# Fitting a nanobody to the strand and helix of an S4 domain

Lysines and exposed hydrocarbon side chains make awkward neighbors on a binding site. A partner has to cover the greasy patches without stranding charged groups or backbone amides away from water. That was the problem posed by an RNA-binding S4 domain-containing protein from Actinomycetaceae, approached here with a nanobody.

Target sequence: MNKIEIFKIKGIIRLGQFLKLTNMAENGIDAKELIQDGFVSVNGVETTQRGLQLKDGDVVCVNVYNQTLCAKVEQISD

Starting nanobody: QVQLQESGGGLVQPGGSLRLSCAASGTLIRYHTTGWYRQAPGKERELVASIASNGTLAYAESVEGRFTISRDNVKNTLYLQMNSLKPEDTAMYYCRDANSGSWGQGTQVTVSS

Predicted complex (target, then binder):
Amino acid sequence: MNKIEIFKIKGIIRLGQFLKLTNMAENGIDAKELIQDGFVSVNGVETTQRGLQLKDGDVVCVNVYNQTLCAKVEQISD
Amino acid sequence: QVQLQESGGGLVQPGGSLRLSCAASGTLIRYHTTGWYRQAPGKERELVASIASNGTLAYAESVEGRFTISRDNVKNTLYLQMNSLKPEDTAMYYCRDANSGSWGQGTQVTVSS
Repeated sequence: MNKIEIFKIKGIIRLGQFLKLTNMAENGIDAKELIQDGFVSVNGVETTQRGLQLKDGDVVCVNVYNQTLCAKVEQISD
Repeated sequence: QVQLQESGGGLVQPGGSLRLSCAASGTLIRYHTTGWYRQAPGKERELVASIASNGTLAYAESVEGRFTISRDNVKNTLYLQMNSLKPEDTAMYYCRDANSGSWGQGTQVTVSS
């Protein structure tokens, strides 16, 4: 089971931005390419739309190099 | 060429505060996603806080409510205000520009009695 890291997010957050903000696109791999090439899921569903707006509770996973990294959005006010 | 220079680290007692600065050159960080990472000895580098160009913020759960990331677009400088410091916050703190992939050289924060 992959550990799901929780990130506290203040503000509007879209999928591509989330990968960059949380450094889930490490090693120079462009978040746009990861998403468009089908390596990213949201709530278990493959998602290729870089501009998808994420919501409180959404879980984003990146599947590369035979590993899965997952993070959860927790929206905070103000 | 993007260059990042951290400062403001030091030795503090538990409950204390520090403010880290990251002066950037070679780019304008107002257009970038930038953030602070930390690495304790023998552990992997982890994200602490980051800020997107539009101002959206991300915090690791362990620091939310205690740490505040901000940036000054005039000074082209990224800040991390660290309050209520704990011994587990002891680490080398790094500034990163996600758009260029550049890292600073780090500033040491040590929280000890």

Residues are numbered sequentially along each chain, not by an antibody scheme. All structures and binding effects here were computed, and none was measured in an experiment.

In the starting model, the nanobody's CDR2 and nearby framework ran along the target's K8–I13 stretch and against the helix carrying Q17, K20 and L21. Each step made several substitutions in the parent sequence, meaning the best design up to that point.

## Step 1: A58F/A98D

The nanobody's A58, in CDR2, rested on target L21, and A98, in CDR3, lay against target K20. The calculation disfavored the pair. The nanobody adopted a different pose, with F58 against the target's K8, K10 and I76 and D98 in a salt bridge to K8. The ring may not have fitted where alanine had.

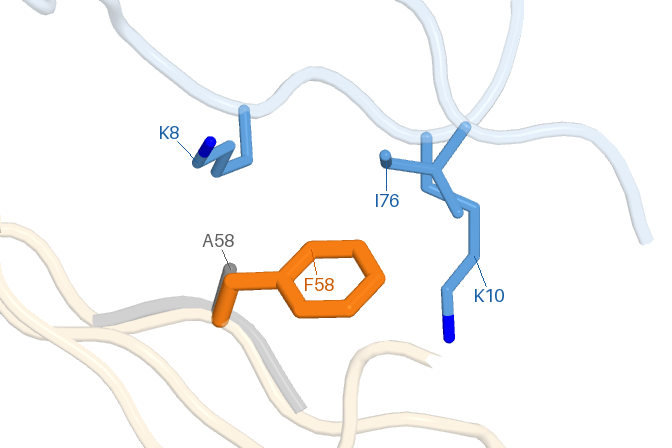
A58F near target K8, K10 and I76, with the old binder laid onto the new pose; old side chains are gray, new ones orange and target residues blue. These views use one predicted model apiece and draw its polar contacts as dashes; the text goes by what most predictions agree on, which may be fewer bonds.

## Step 2: T33M/G55I

T33 in CDR1 touched target K20 and L21, while G55 in CDR2 only grazed target K10. The predicted effect was strongly negative, and the model could not place the nanobody reliably. Methionine may have crowded the helix, or the loop may have needed glycine's flexibility.

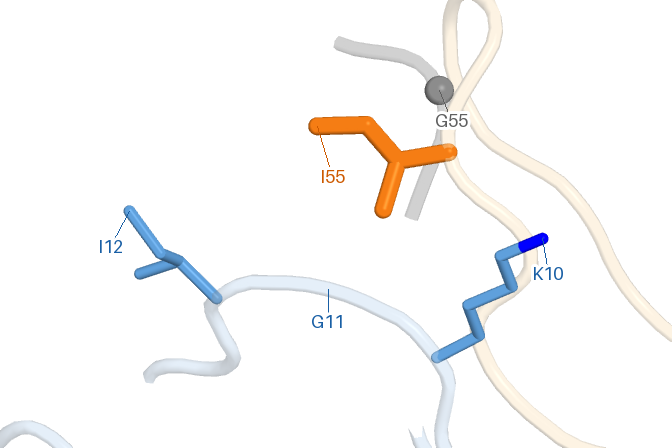
G55I laid onto the parent's pose, near target K10, G11 and I12.

## Step 3: T33R/R96Q

T33, beside the target helix, changed along with CDR3's R96, which hydrogen-bonded to target N23. This variant was heavily disfavored and had no dependable pose. Arginine at 33 would bring bulk and positive charge near target K20, and glutamine at 96 might fall short of N23.

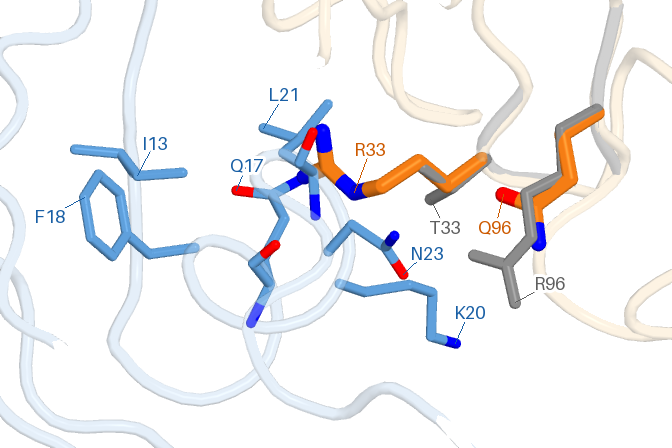
T33R/R96Q laid onto the parent's pose, with target Q17, K20, L21 and N23 among the residues shown.

## Step 4: R96L/N99F

Two polar CDR3 residues became hydrophobic: R96, the partner of target N23, and N99, which brushed target K20. The calculation strongly disfavored them, leaving the binding mode unresolved. Neither new side chain can form a conventional hydrogen bond, a likely drawback beside an amide and an amine.

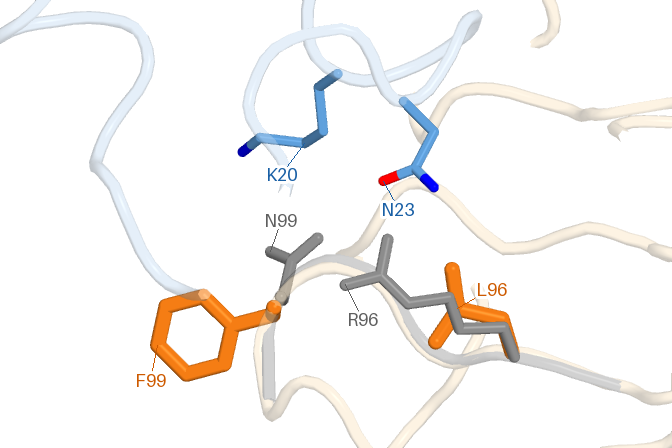
R96L/N99F laid onto the parent's pose, near target K20 and N23.

## Step 5: I51R/A58V

In CDR2, I51 made only glancing contact with target L21, whereas A58 sat directly on it. The predicted effect was large and negative, with no trustworthy complex. Valine may already be too big at 58, though arginine could equally have disturbed the nanobody's own packing around 51.

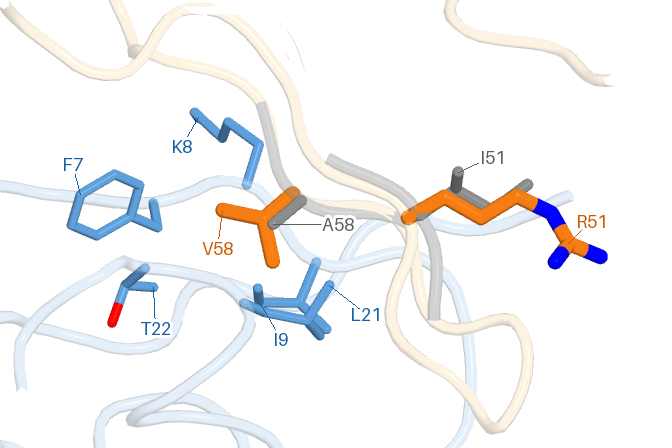
I51R/A58V laid onto the parent's pose, near target F7, K8, I9, L21 and T22.

## Step 6: N54Y/T56I

CDR2's N54 hydrogen-bonded to target Q17. Its neighbor T56 nestled against target G11 and I13 and hydrogen-bonded to the backbone of I12. The pair was sharply disfavored, and no convincing pose emerged. Isoleucine lacks threonine's hydroxyl and tyrosine is much larger than asparagine, so both polar links may have suffered.

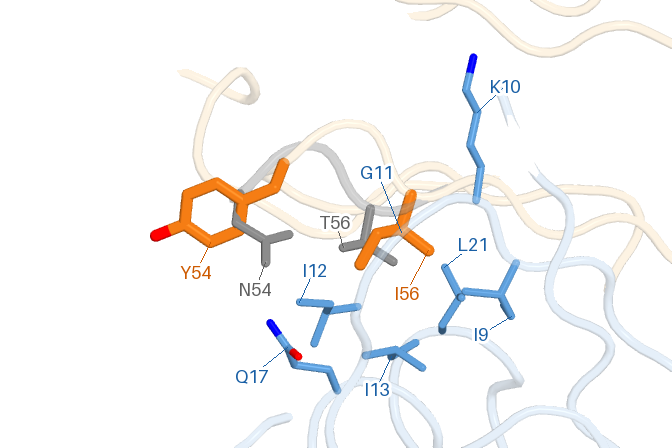
N54Y/T56I with the target's I9–I13 stretch, Q17 and L21.

## Step 7: L57I/N99D

L57 in CDR2 leaned on target K10 and shared a backbone hydrogen bond with it. N99 in CDR3 hardly reached target K20. The calculation favored this pair, and it became the parent sequence.

I57 kept the backbone bond but gave up the packing, while D99 formed a salt bridge with K20. Aspartate offers a negative charge in almost the same shape as asparagine, making that bridge a plausible source of the gain, although neither substitution was tested alone.

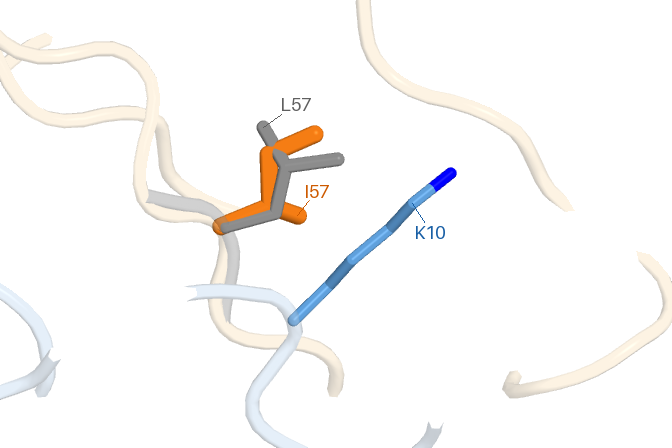
L57I beside target K10.

## Step 8: I51Y/G55M

The nanobody's I51 and G55 were both marginal contacts, with target L21 and K10 respectively. The predicted effect was negative. Y51 and M55 still only skimmed those same residues, so the extra bulk added no real interface. The contacts did not explain the decline.

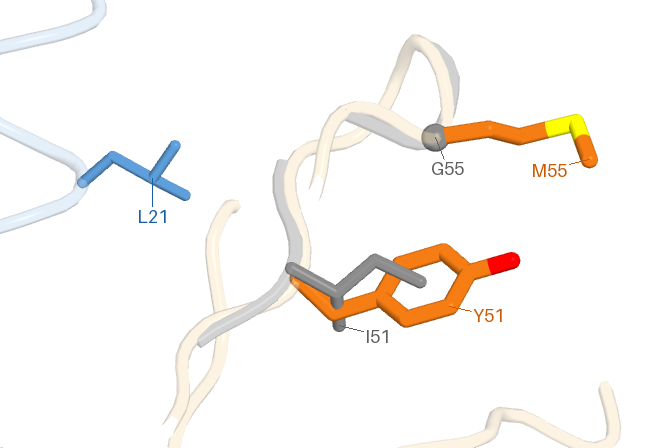
I51Y/G55M with target L21.

## Step 9: I51Q/A52G/R96F

I51 lay at the fringe of target L21, and CDR2's A52 touched target Q17 and L21. In this parent, R96 hydrogen-bonded to target N27 as well as N23. The trio was strongly disfavored by the calculation. Q51 stayed peripheral, G52 scarcely reached L21, and F96 had no lasting contact with the target. Losing both the methyl packing and the hydrogen bonds probably accounted for the drop.

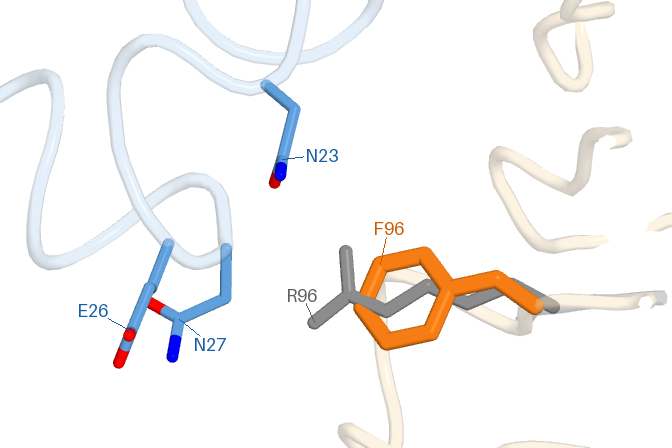
R96F near target N23, E26 and N27.

## Step 10: L28I/N54D/A98L

CDR1's L28 had no consistent target contact, N54 bonded to target Q17, and A98 lay on target K20. The predicted effect was strongly negative. Yet I28 remained off the interface, D54 still bonded to Q17, and L98 still lay on K20. These contacts offered no explanation for so large a change.

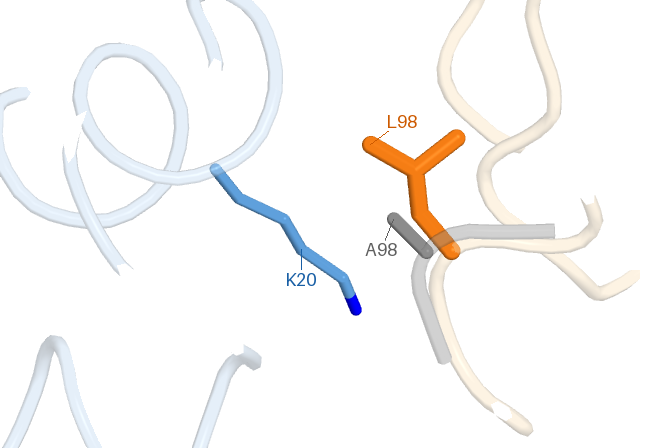
A98L beside target K20.

## Step 11: Y59K/R96I/S100N

CDR2's Y59 made a backbone hydrogen bond with target K8, R96 engaged target N23 and N27, and CDR3's S100 had no regular partner. The calculation heavily disfavored the set and gave no reliable placement. Lysine at 59 might repel K8, and isoleucine cannot supply arginine's side-chain hydrogen bonds.

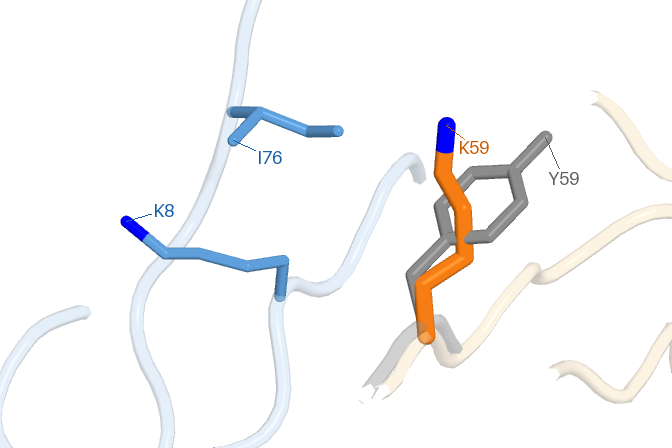
Y59K laid onto the parent's pose, near target K8 and I76.

## Step 12: R30E/N54E/G101N

R30 in CDR1 and G101 in CDR3 made no persistent contact with the target, while N54 held target Q17. The predicted effect was positive, and these substitutions joined L57I/N99D in the parent sequence.

E54 preserved the hydrogen bond to Q17, N101 just grazed target N27, and E30 stayed clear of the interface. The nanobody's A52 lost its packing on target L21. The contacts did not obviously explain the gain. A more negative binder might suit this lysine-rich site, but the variant with D54 had fared poorly, so charge alone was not a sufficient guide.

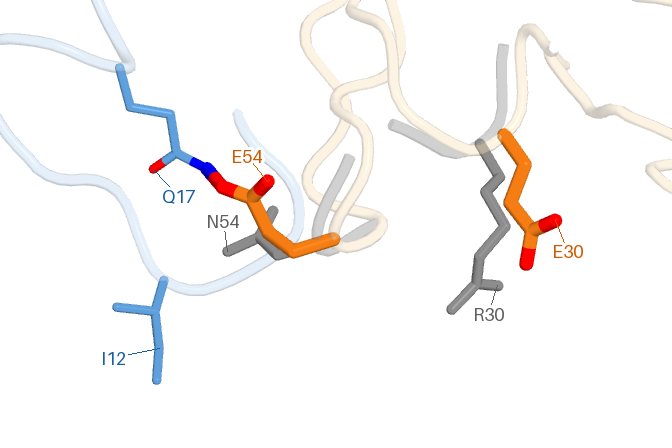
R30E/N54E with target I12 and Q17.

## Step 13: A58E/Y59E

A58 sat on target L21. Y59, besides its backbone bond to target K8, now rested against target I76. Two glutamates here were strongly disfavored, and the pose became uncertain. Pressing carboxylates against hydrocarbon probably cost more than attraction to nearby lysines could repay.

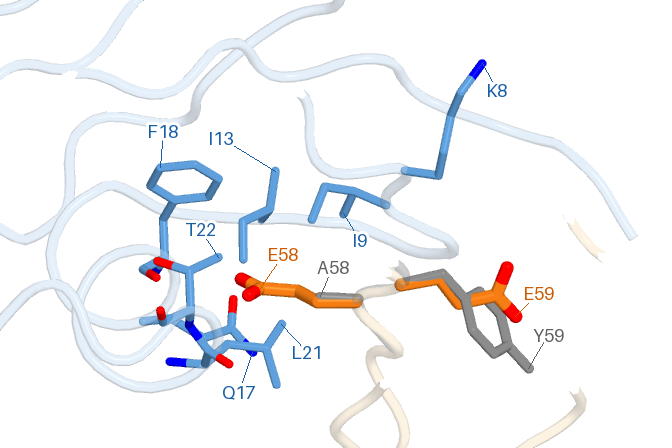
A58E/Y59E laid onto the parent's pose, with target K8, I9, L21 and T22 among the residues shown.

## Step 14: S50D/Y59H

S50 in CDR2 both touched target L21 and hydrogen-bonded to its backbone, while Y59 spanned target K8 and I76. The predicted effect was large and negative, with no credible pose. Aspartate cannot normally donate a hydrogen bond as serine does, and histidine would offer I76 a smaller, more polar ring.

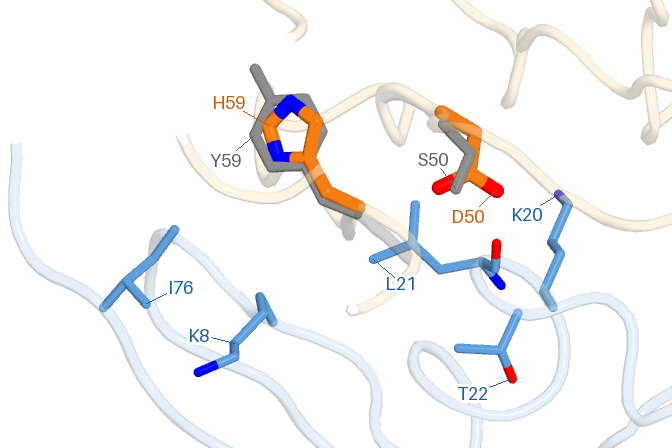
S50D/Y59H laid onto the parent's pose, near target K8, K20, L21, T22 and I76.

## Step 15: S50N/G55A/Y59V

This step changed S50 at target L21, G55 at the margin of target K10, and Y59 at target K8 and I76. The calculation strongly disfavored the combination.

N50 retained serine's contacts and A55 remained marginal. V59 kept the backbone bond but no longer reached I76. Elsewhere, the nanobody's T33 lost L21, E54 lost Q17 and framework E64 lost I76, suggesting that the fit had loosened across the interface.

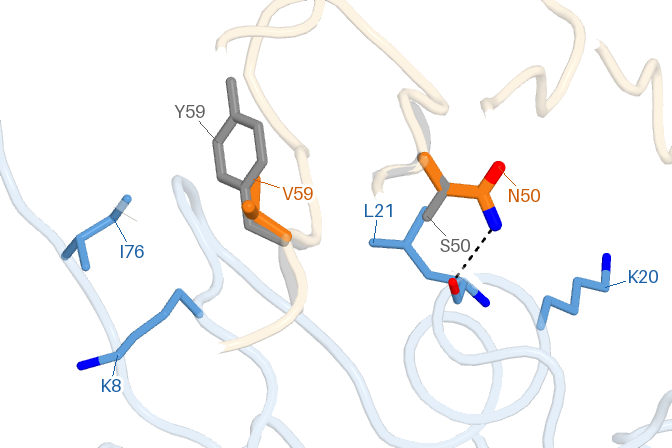
S50N/Y59V with target K8, K20, L21 and I76.

## Step 16: G55Y/I57Y/D99W

Aromatics replaced G55, which skirted target K10, I57, which bonded to that residue's backbone, and D99, which paired with target K20. The predicted effect was strongly negative, and the complex could not be modelled with confidence. Tryptophan ruled out the salt bridge, and the tyrosines may have crowded CDR2.

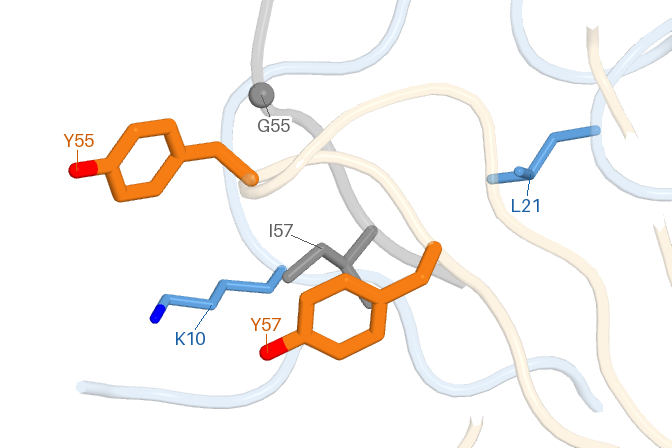
G55Y/I57Y with target K10 and L21.

## The resulting design

The best design came from step 12 and carried R30E/N54E/L57I/N99D/G101N. The calculation favored it over the start by a wide margin and modelled its interface with confidence.

Final nanobody: QVQLQESGGGLVQPGGSLRLSCAASGTLIEYHTTGWYRQAPGKERELVASIASEGTIAYAESVEGRFTISRDNVKNTLYLQMNSLKPEDTAMYYCRDADSNSWGQGTQVTVSS

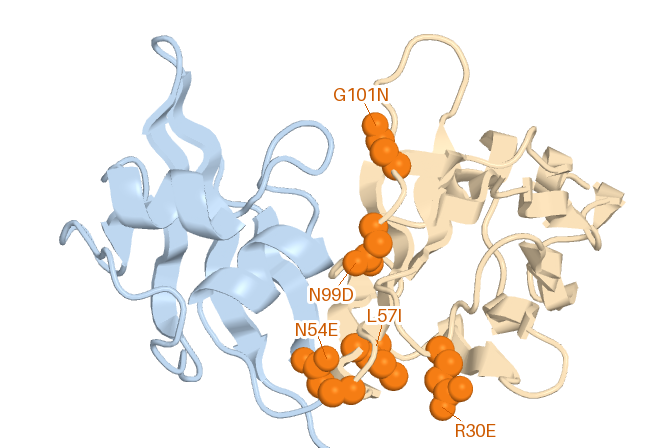
The final complex, with the target pale blue, the binder pale orange and side chains that differ from the start as orange spheres.

## What this target wants from a binder

The predictions favored a binder that pairs its backbone with the target's. Nanobody I57, Y59 and E61 hydrogen-bonded to the main chain of target K10, K8 and I6. Framework L47 covered target F7 and T22, and Y37 met target N23.

Around target L21, the favored designs kept small side chains: T33, S50 and A58. They also kept glycine at 55, threonine at 56 for the target's G11–I13 loop, and tyrosine at 59 to reach I76. Polar partners completed the interface, with E54 at target Q17, R96 at N23 and D99 at K20.

The calculations argued against bulk at nanobody positions 33, 55 and 58, acids at 50, 58 and 59, aromatics at 99, and replacing R96. Because substitutions always came in groups, these preferences remain inferences from predicted outcomes.